Ranking minibinder variants against a forkhead-associated protein

The target is a forkhead-associated protein from Rhodococcus, or possibly one domain of it. Its binding site is mostly loops, with a few strand residues alongside.

Target sequence: MNLTDLPPREHLPGQRSGGDQRWPGPQLVVIRGPGPTKGVALPLDRDLTALGSHPDAEIVLRHGTVSRRHARIRRDGERYVVCDSGSLTGTYVNRLPVDCADLAAGDEIRIGVFRMLFQLPDAF

The binder is an 83-residue miniprotein that meets this site with two helices. All structures and binding outcomes here are computed, not measured. Each variant is made from, and compared with, the best design so far, called the baseline.

Starting binder: MSRRERIERAVREAEEKLKEFLEFAASLAKGDPEEEEKNFREFLGLIEDDLVARLGLSEEEQREHFKGMRRKLREDYEEALRQ

The two are predicted to dock like this:
């Protein structure tokens, strides 16, 4: 099962979960993935977020097409940079293979069979 | 290293990575043969696409190297299923 379980947390305005109408913080949203993963929101609330199939990753994408240590997203001020970590199947931004790439709101990241959308709040 | 040697190394690395695929994809399929076959075909496609994109493989280079790679990966996959 490739669910990412991120518990609801109390938020400042704009980061609440549940029935609040406020915008979320920076995140990845799964737009294509195995099983019940479509629609899952994956917060990017750290300066460095490891993505991979290893259970110790900050974002666990559990599928055979995802390397244990597949990619990392680093926050550098207001910039987000995704870098491939030597993955088996590559890391793609907007369908192009990357070693590292700056992320802009709306960019699509593909890691294995997972396709995810990078979102920033409009107020940034 | 020559271009041919770089391609052959990348193909061997892909062939060696099948073990990681088997550990995760097989457990997810729970023994359903149709889902296992779908997952294996997805794995092959992603590996081929990545090799093409990262090495800039021509159609001739793909024909030269992928038939053997697909055959070996298929054989190893089917052998693992028998065990």
């Amino acid at each position: 099962m490739n669910l990412t379980d991120l518990p609801p947390r109390e938020h400042l305005p704009g980061q609440r979960s549940g029935g609040d109408q406020r915008w979320p913080g920076p995140q990845l949203v799964v737009i294509r993935g195995p099983g019940p993963t479509k629609g899952v929101a994956l917060p990017l609330d750290r300066d460095l977020t490891a993505l991979g199939s290893h259970p110790d990753a900050e974002i666990v994408l559990r599928h055979g097409t995802v390397s244990r240590r597949h990619a990392r997203i680093r926050r550098d001020g207001e910039r987000y940079v995704v870098c491939d970590s030597g993955s088996l199947t590559g890391t793609y931004v907007n369908r192009l293979p990357v070693d590292c790439a700056d992320l802009a709101a709306g960019d699509e990241i593909r890691i294995g069979v997972f396709r995810m959308l990078f979102q920033l709040p409009d107020a940034f | 290293m020559s271009r041919r040697e770089r391609i052959e190394r990348a193909v061997r690395e892909a062939e060696e990575k099948l073990k990681e695929f088997l550990e995760f994809a097989a457990s997810l399929a729970k023994g359903d043969p149709e889902e296992e076959e779908k997952n294996f075909r997805e794995f092959l496609g992603l590996i081929e696409d990545d090799l093409v994109a990262r090495l800039g493989l021509s159609e001739e280079e793909q024909r030269e190297h992928f038939k053997g790679m697909r055959r070996k990966l298929r054989e190893d996959y089917e052998e693992a299923l028998r065990q």

Binder F21, on helix 1, grazes target G64, while D49, on helix 2, grazes target Y92. Which direction does predicted binding move with F21->N and D49->E?

Result: Upward, and both mutations join the baseline. N21 hydrogen-bonds to the target backbone at G64 and V66, and E49 forms a salt bridge with target R110. Binder N21 and L18 also meet target L88. Either new polar interaction could explain the gain.

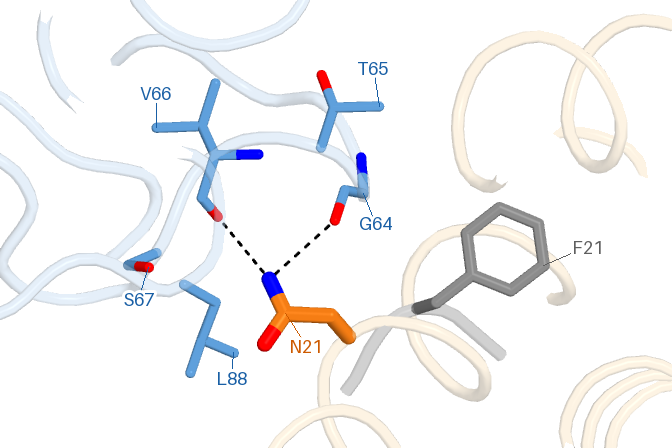
F21->N, with the old side chain gray, the new one orange, and target residues including G64, V66 and L88 blue. These views use one predicted model apiece and draw its polar contacts as dashes; the discussion ignores those that don't recur across predictions.

Binder L46, on helix 2, nestles among target T65, T89, G112 and V113. Is the L46->Q variant expected to bind better or worse?

Result: Worse; predicted binding drops. The variant cannot be placed reliably, but a polar amide probably suits this patch of methyl groups less well than leucine does.

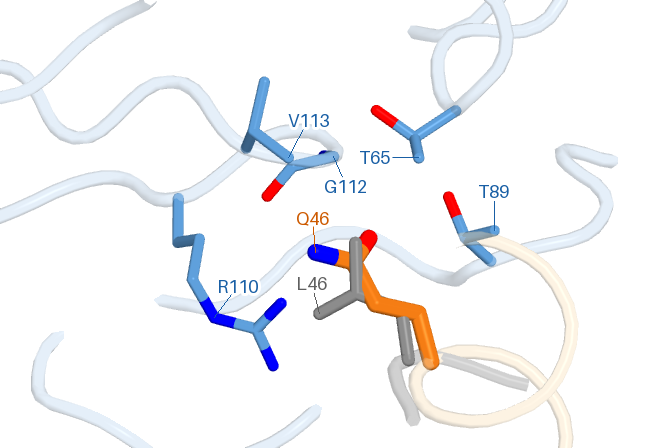
L46->Q among target T65, T89, G112 and V113.

Further along helix 2, R54 rests against target P97. Does the R54->V variant bind more tightly or more loosely in the model?

Result: Far more loosely. No dependable pose emerges, so the cause is uncertain. Valine has less reach than arginine and is less comfortable in a helix, and either could matter.

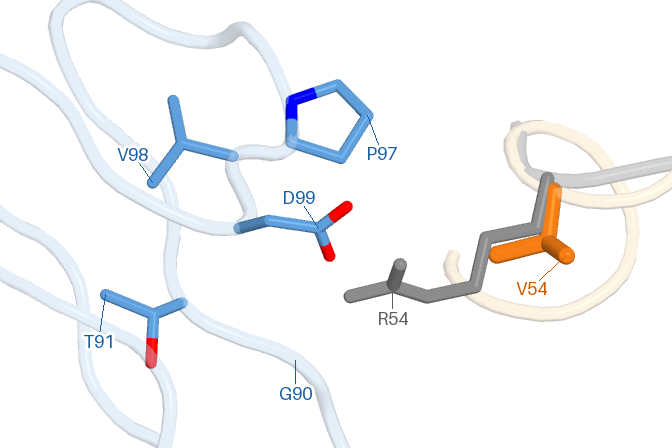
R54->V, laid onto the earlier design's pose, near target P97, V98 and D99.

Binder A14, on helix 1, makes no consistent contact with the target. Could A14->Q give the binder a tighter hold?

Result: No, the predicted hold stays similar, and A14 remains. Glutamine only brushes target L88, apparently too lightly to matter.

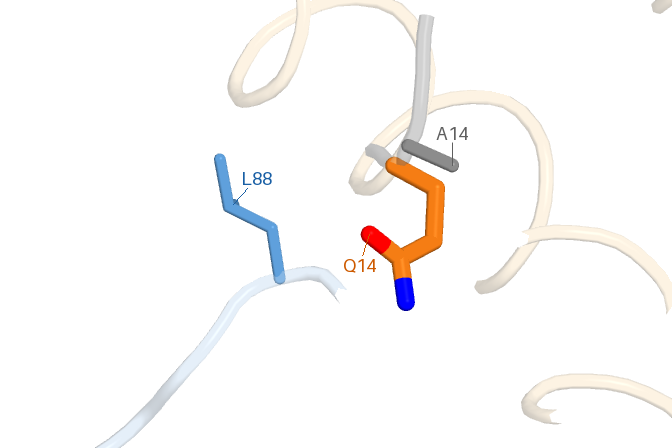
A14->Q near target L88.

Binder L28, on helix 1, lies against target R62 and H63. Which way does predicted binding move with L28->E?

Result: Downward. Glutamate keeps the contact with target H63 but loses R62, despite their opposite charges, and binder F24 loses target S53. Nonpolar packing seems more useful here than a nearby charge.

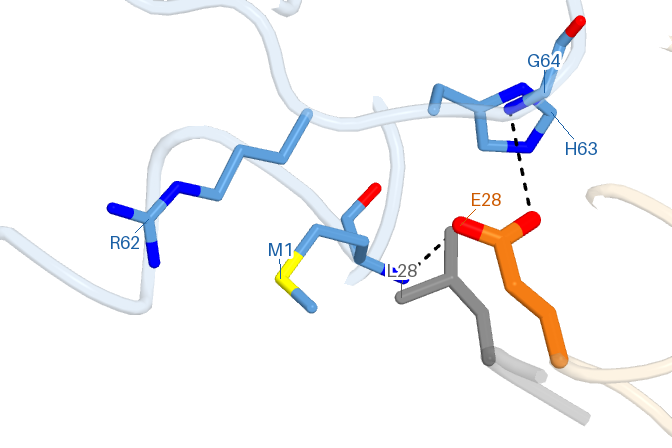
L28->E beside target R62, H63 and G64.

Binder F43, on helix 2, presses against target G64 and T65. For someone deciding whether to order F43->L, does it bind better or worse than the baseline?

Result: Far better; predicted binding improves greatly, and L43 is carried forward. Leucine touches target T65 and L88. The aromatic ring may have been too bulky to sit comfortably against this loop.

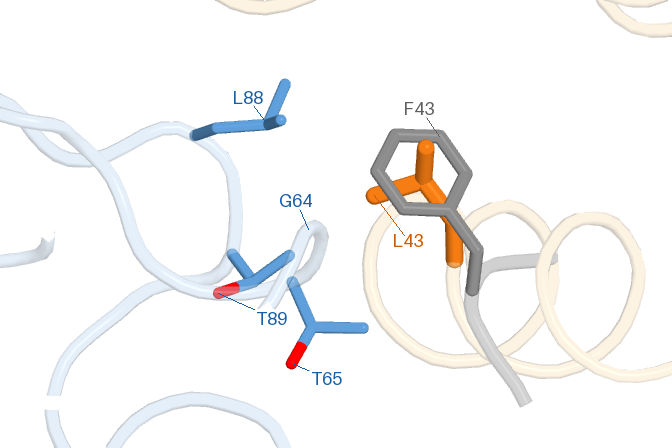
F43->L beside target G64, T65 and L88.

Binder L28 now touches target H63, and binder E49 pairs with target R110. Do L28->F and E49->P together make modelled binding tighter or looser?

Result: Far looser. F28 meets target H63 and G64, but P49 loses the salt bridge and only skims target Y92. Binder N21 also trades its backbone bonds at target G64 and V66 for one at R68. Proline may distort helix 2, though the two mutations' effects cannot be separated.

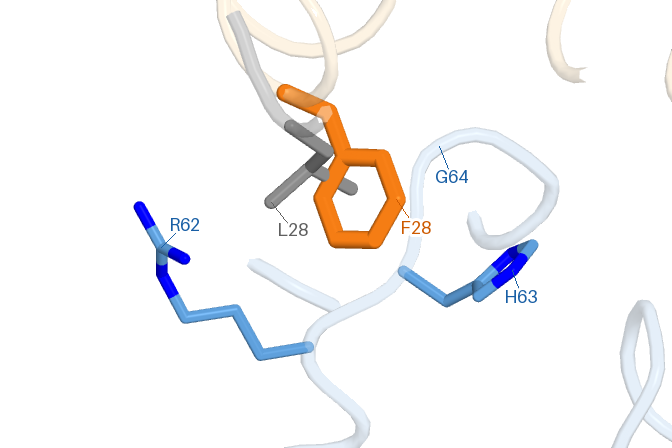
L28->F beside target R62, H63 and G64.

Binder D50, on helix 2, touches target T89 and Y92 and hydrogen-bonds to the latter. Could D50->L tighten the hold?

Result: No, the predicted hold stays similar, and D50 stays. Leucine lies against target T89 and G90 without the hydrogen bond, and binder R54 loses target P97. New contacts may compensate, including a salt bridge from binder E20 to target R68.

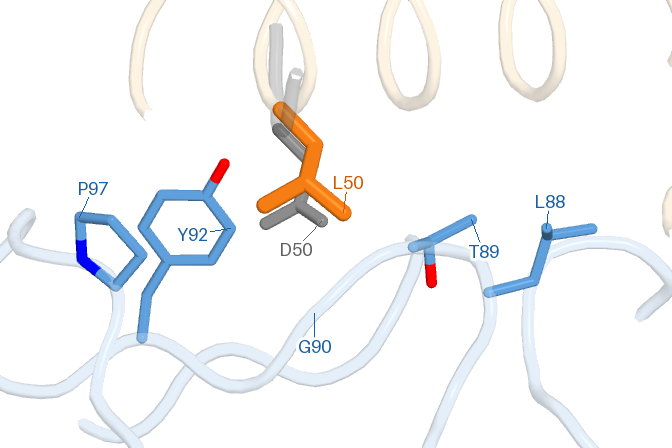
D50->L near target T89, G90 and Y92.

Binder N21 bonds to the target backbone at G64 and V66, while E42, on helix 2, touches target V113. Where does predicted binding go with N21->D and E42->L?

Result: Sharply downward. D21 bonds instead to target S67 and the R68 backbone, L42 hardly reaches target H63 and T65, and binder F24 loses target R62, H63 and G64. Aspartate lacks asparagine's hydrogen-bond donor, which could explain the shift, although L42 may contribute.

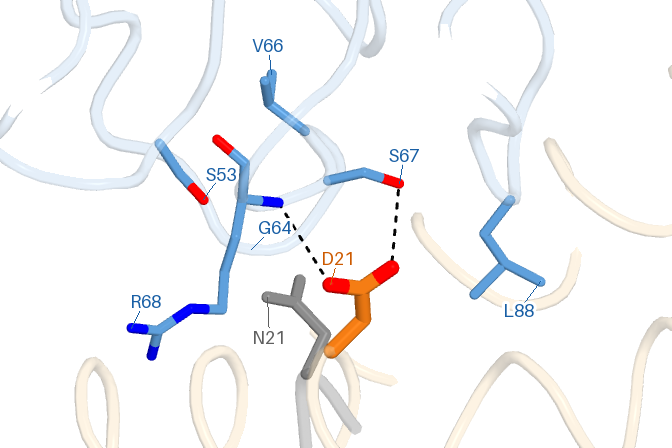
N21->D near target G64, V66, S67 and R68.

In the baseline, binder E42 still rests on target V113. Is E42->D expected to bind better or worse?

Result: Neither, it's about the same, so E42 remains. Binder F24 loses target G64, but the shorter acid keeps its charge and still reaches target V113, which seems sufficient.

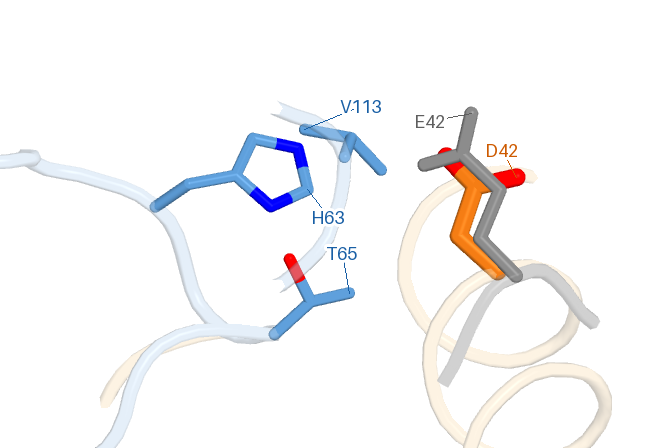
E42->D near target H63, T65 and V113.

Binder L18, on helix 1, leans on target L88. Does the L18->A variant bind more tightly or more loosely?

Result: Much more tightly, by prediction, and it becomes the baseline. Alanine still touches target L88, and binder F24 loses target G64, so the contacts do not explain the gain. A smaller side chain may relieve crowding.

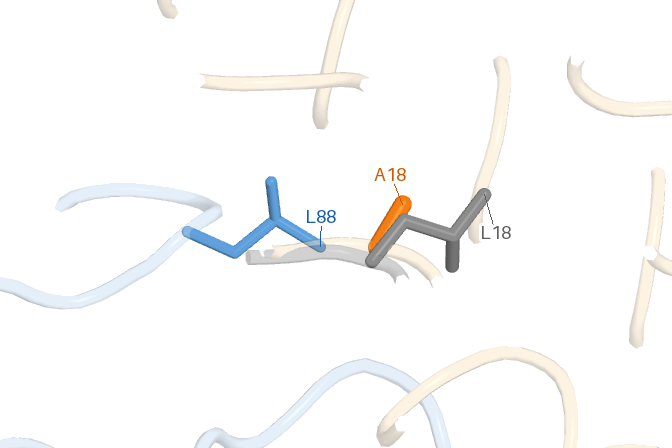
L18->A against target L88.

Binder N21 touches target L88 as well as bonding to the G64 and V66 backbone. Could N21->Q give a tighter hold?

Result: No, the modelled hold is similar, and N21 is kept. Glutamine makes the same backbone bonds and also rests on target G64 and L88. The amide group seems to matter more than the exact length.

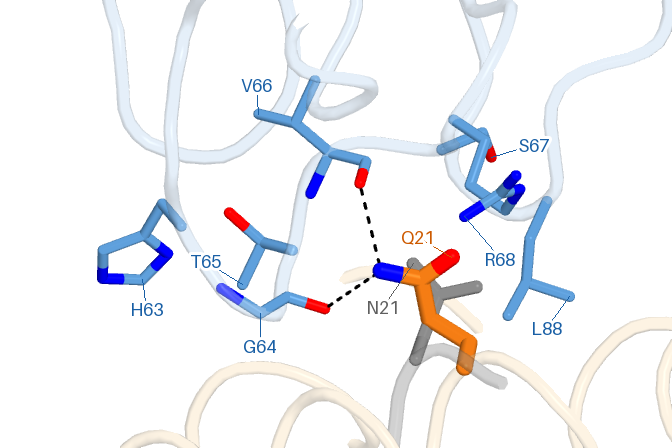
N21->Q near target G64, V66 and L88.

Binder D50 still sits against target T89 and hydrogen-bonds to target Y92. Which direction does predicted binding move with D50->H?

Result: Nowhere; it stays flat, and the baseline stands. Histidine preserves those contacts and adds target G90, while binder R54 loses target P97, V98 and D99. The gains and losses may offset each other.

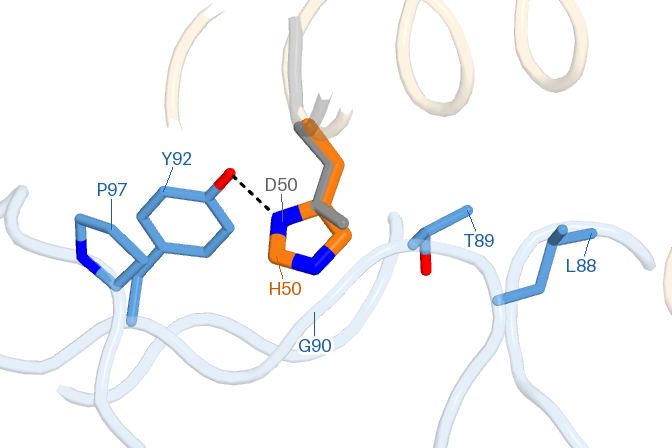
D50->H near target T89, G90, Y92 and P97.

Binder A18 touches target L88, and binder L43 touches target T65. Does a variant with A18->K and L43->A bind better or worse?

Result: Far worse; predicted binding drops steeply. K18 still meets target L88, while A43 scarcely reaches target T65. Hydrogen bonds from binder K17, N21 and E42 to target G86, G64 and H63, respectively, disappear. Crowding by lysine is plausible, but neither mutation is tested alone.

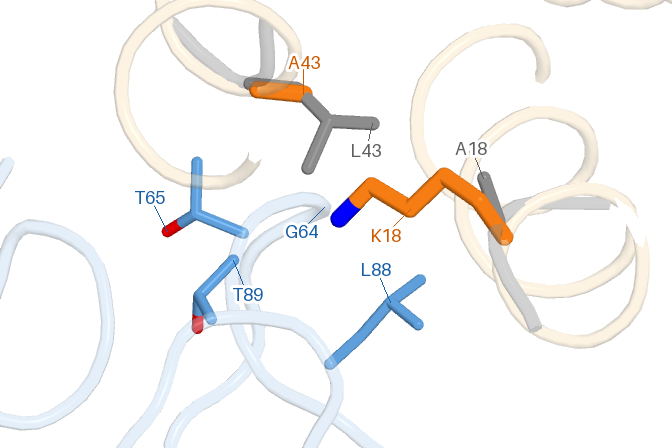
L43->A and A18->K near target G64, T65, L88 and T89.

With binder A18 against target L88, does A18->I make modelled binding tighter or looser?

Result: Looser. Isoleucine keeps that contact and binder E20 gains a salt bridge to target R68, but binder R54 loses its bonds to target V98 and D99. Extra bulk here may shift how the binder sits.

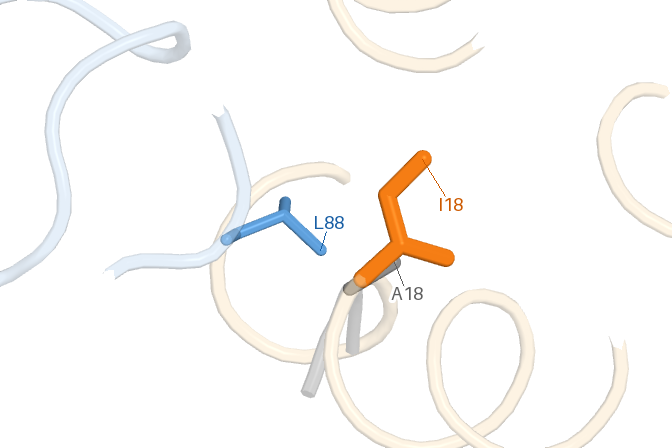
A18->I against target L88.

Binder L43 rests on target T65. Could L43->G strengthen the hold?

Result: No, the predicted hold stays similar, and L43 is retained. Glycine only grazes target T65, so leucine's packing appears dispensable. The earlier gain at this position probably comes from removing phenylalanine.

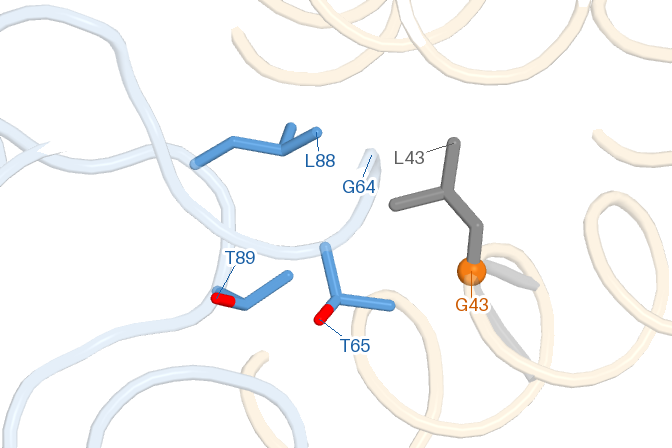
L43->G near target G64, T65 and L88.

On helix 1, A14 skims target L88, while K17 lies against that leucine and bonds to the target backbone at G86. Which way does predicted binding move with A14->V and K17->R?

Result: It stays flat, and neither mutation is kept. V14 meets target L88 more fully, and R17 adds a backbone bond to target S87. The contacts do not show why these additions bring no benefit.

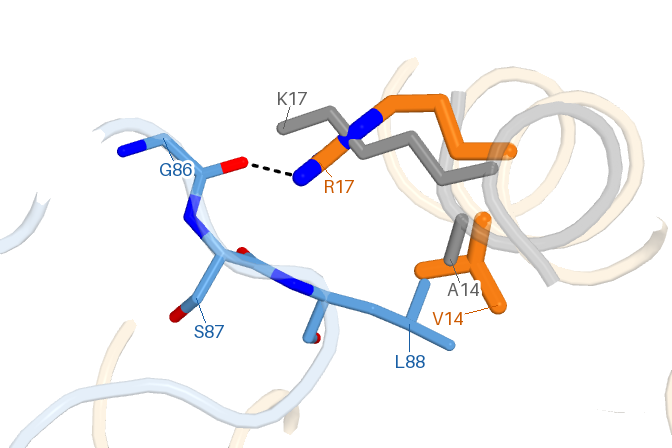
K17->R and A14->V near target G86, S87 and L88.

Binder N21 hydrogen-bonds to target G64 and V66, and binder D50 to target Y92. Is a variant with N21->F and D50->V expected to bind better or worse?

Result: Far worse. F21 lies against target V66, S67 and L88, and V50 against target T89, but those hydrogen bonds are gone, as is binder K17's to target G86. Since leucine is tolerated at binder position 50, losing the amide at 21 is the likelier cause, though valine may add to it.

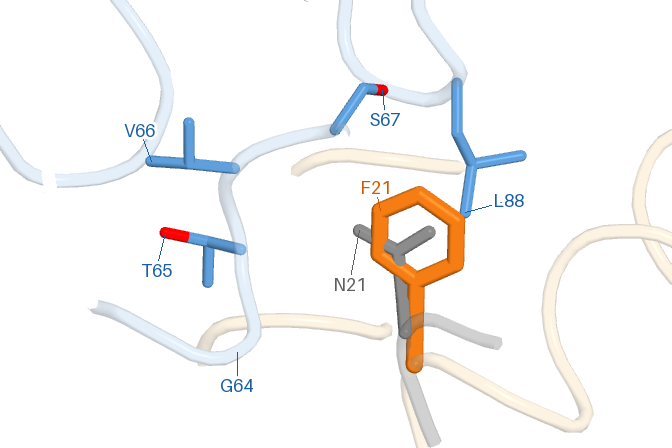
N21->F near target G64, V66, S67 and L88.

The best design overall carries L18->A, F21->N, F43->L and D49->E. It is predicted to bind far better than the start, with a confidently modelled interface.

Final binder: MSRRERIERAVREAEEKAKENLEFAASLAKGDPEEEEKNFRELLGLIEEDLVARLGLSEEEQREHFKGMRRKLREDYEEALRQ

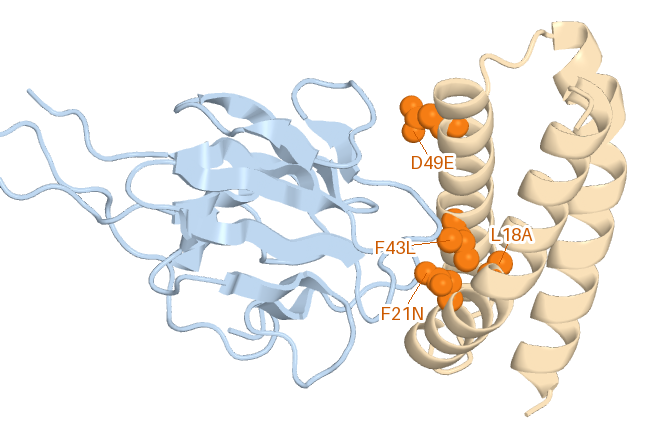
The final complex, with the target pale blue, the binder pale orange, and side chains that differ from the start as orange spheres.

On helix 1, the predictions favor an amide at position 21, asparagine or glutamine, to bond with the target backbone at G64 and V66. They favor a small alanine at 18 facing target L88, and leucine over glutamate at 28 beside target H63. Binder K17 adds a backbone bond to target G86, and binder F24 covers target S53, R62 and H63.

On helix 2, they favor leucine at 46 among target T65, T89, G112 and V113, and arginine at 54 reaching target P97, V98 and D99. Glutamate at 49 pairs with target R110, though its contribution is never isolated. Other binder positions are more forgiving: 43 takes leucine or glycine, 42 either acid, and 50 aspartate, leucine or histidine.

The predictions argue against giving the binder bulk at 18, phenylalanine at 43, glutamine at 46 or valine at 54. Aspartate or phenylalanine at 21 and proline at 49 also look best avoided, though that evidence comes only from paired mutations.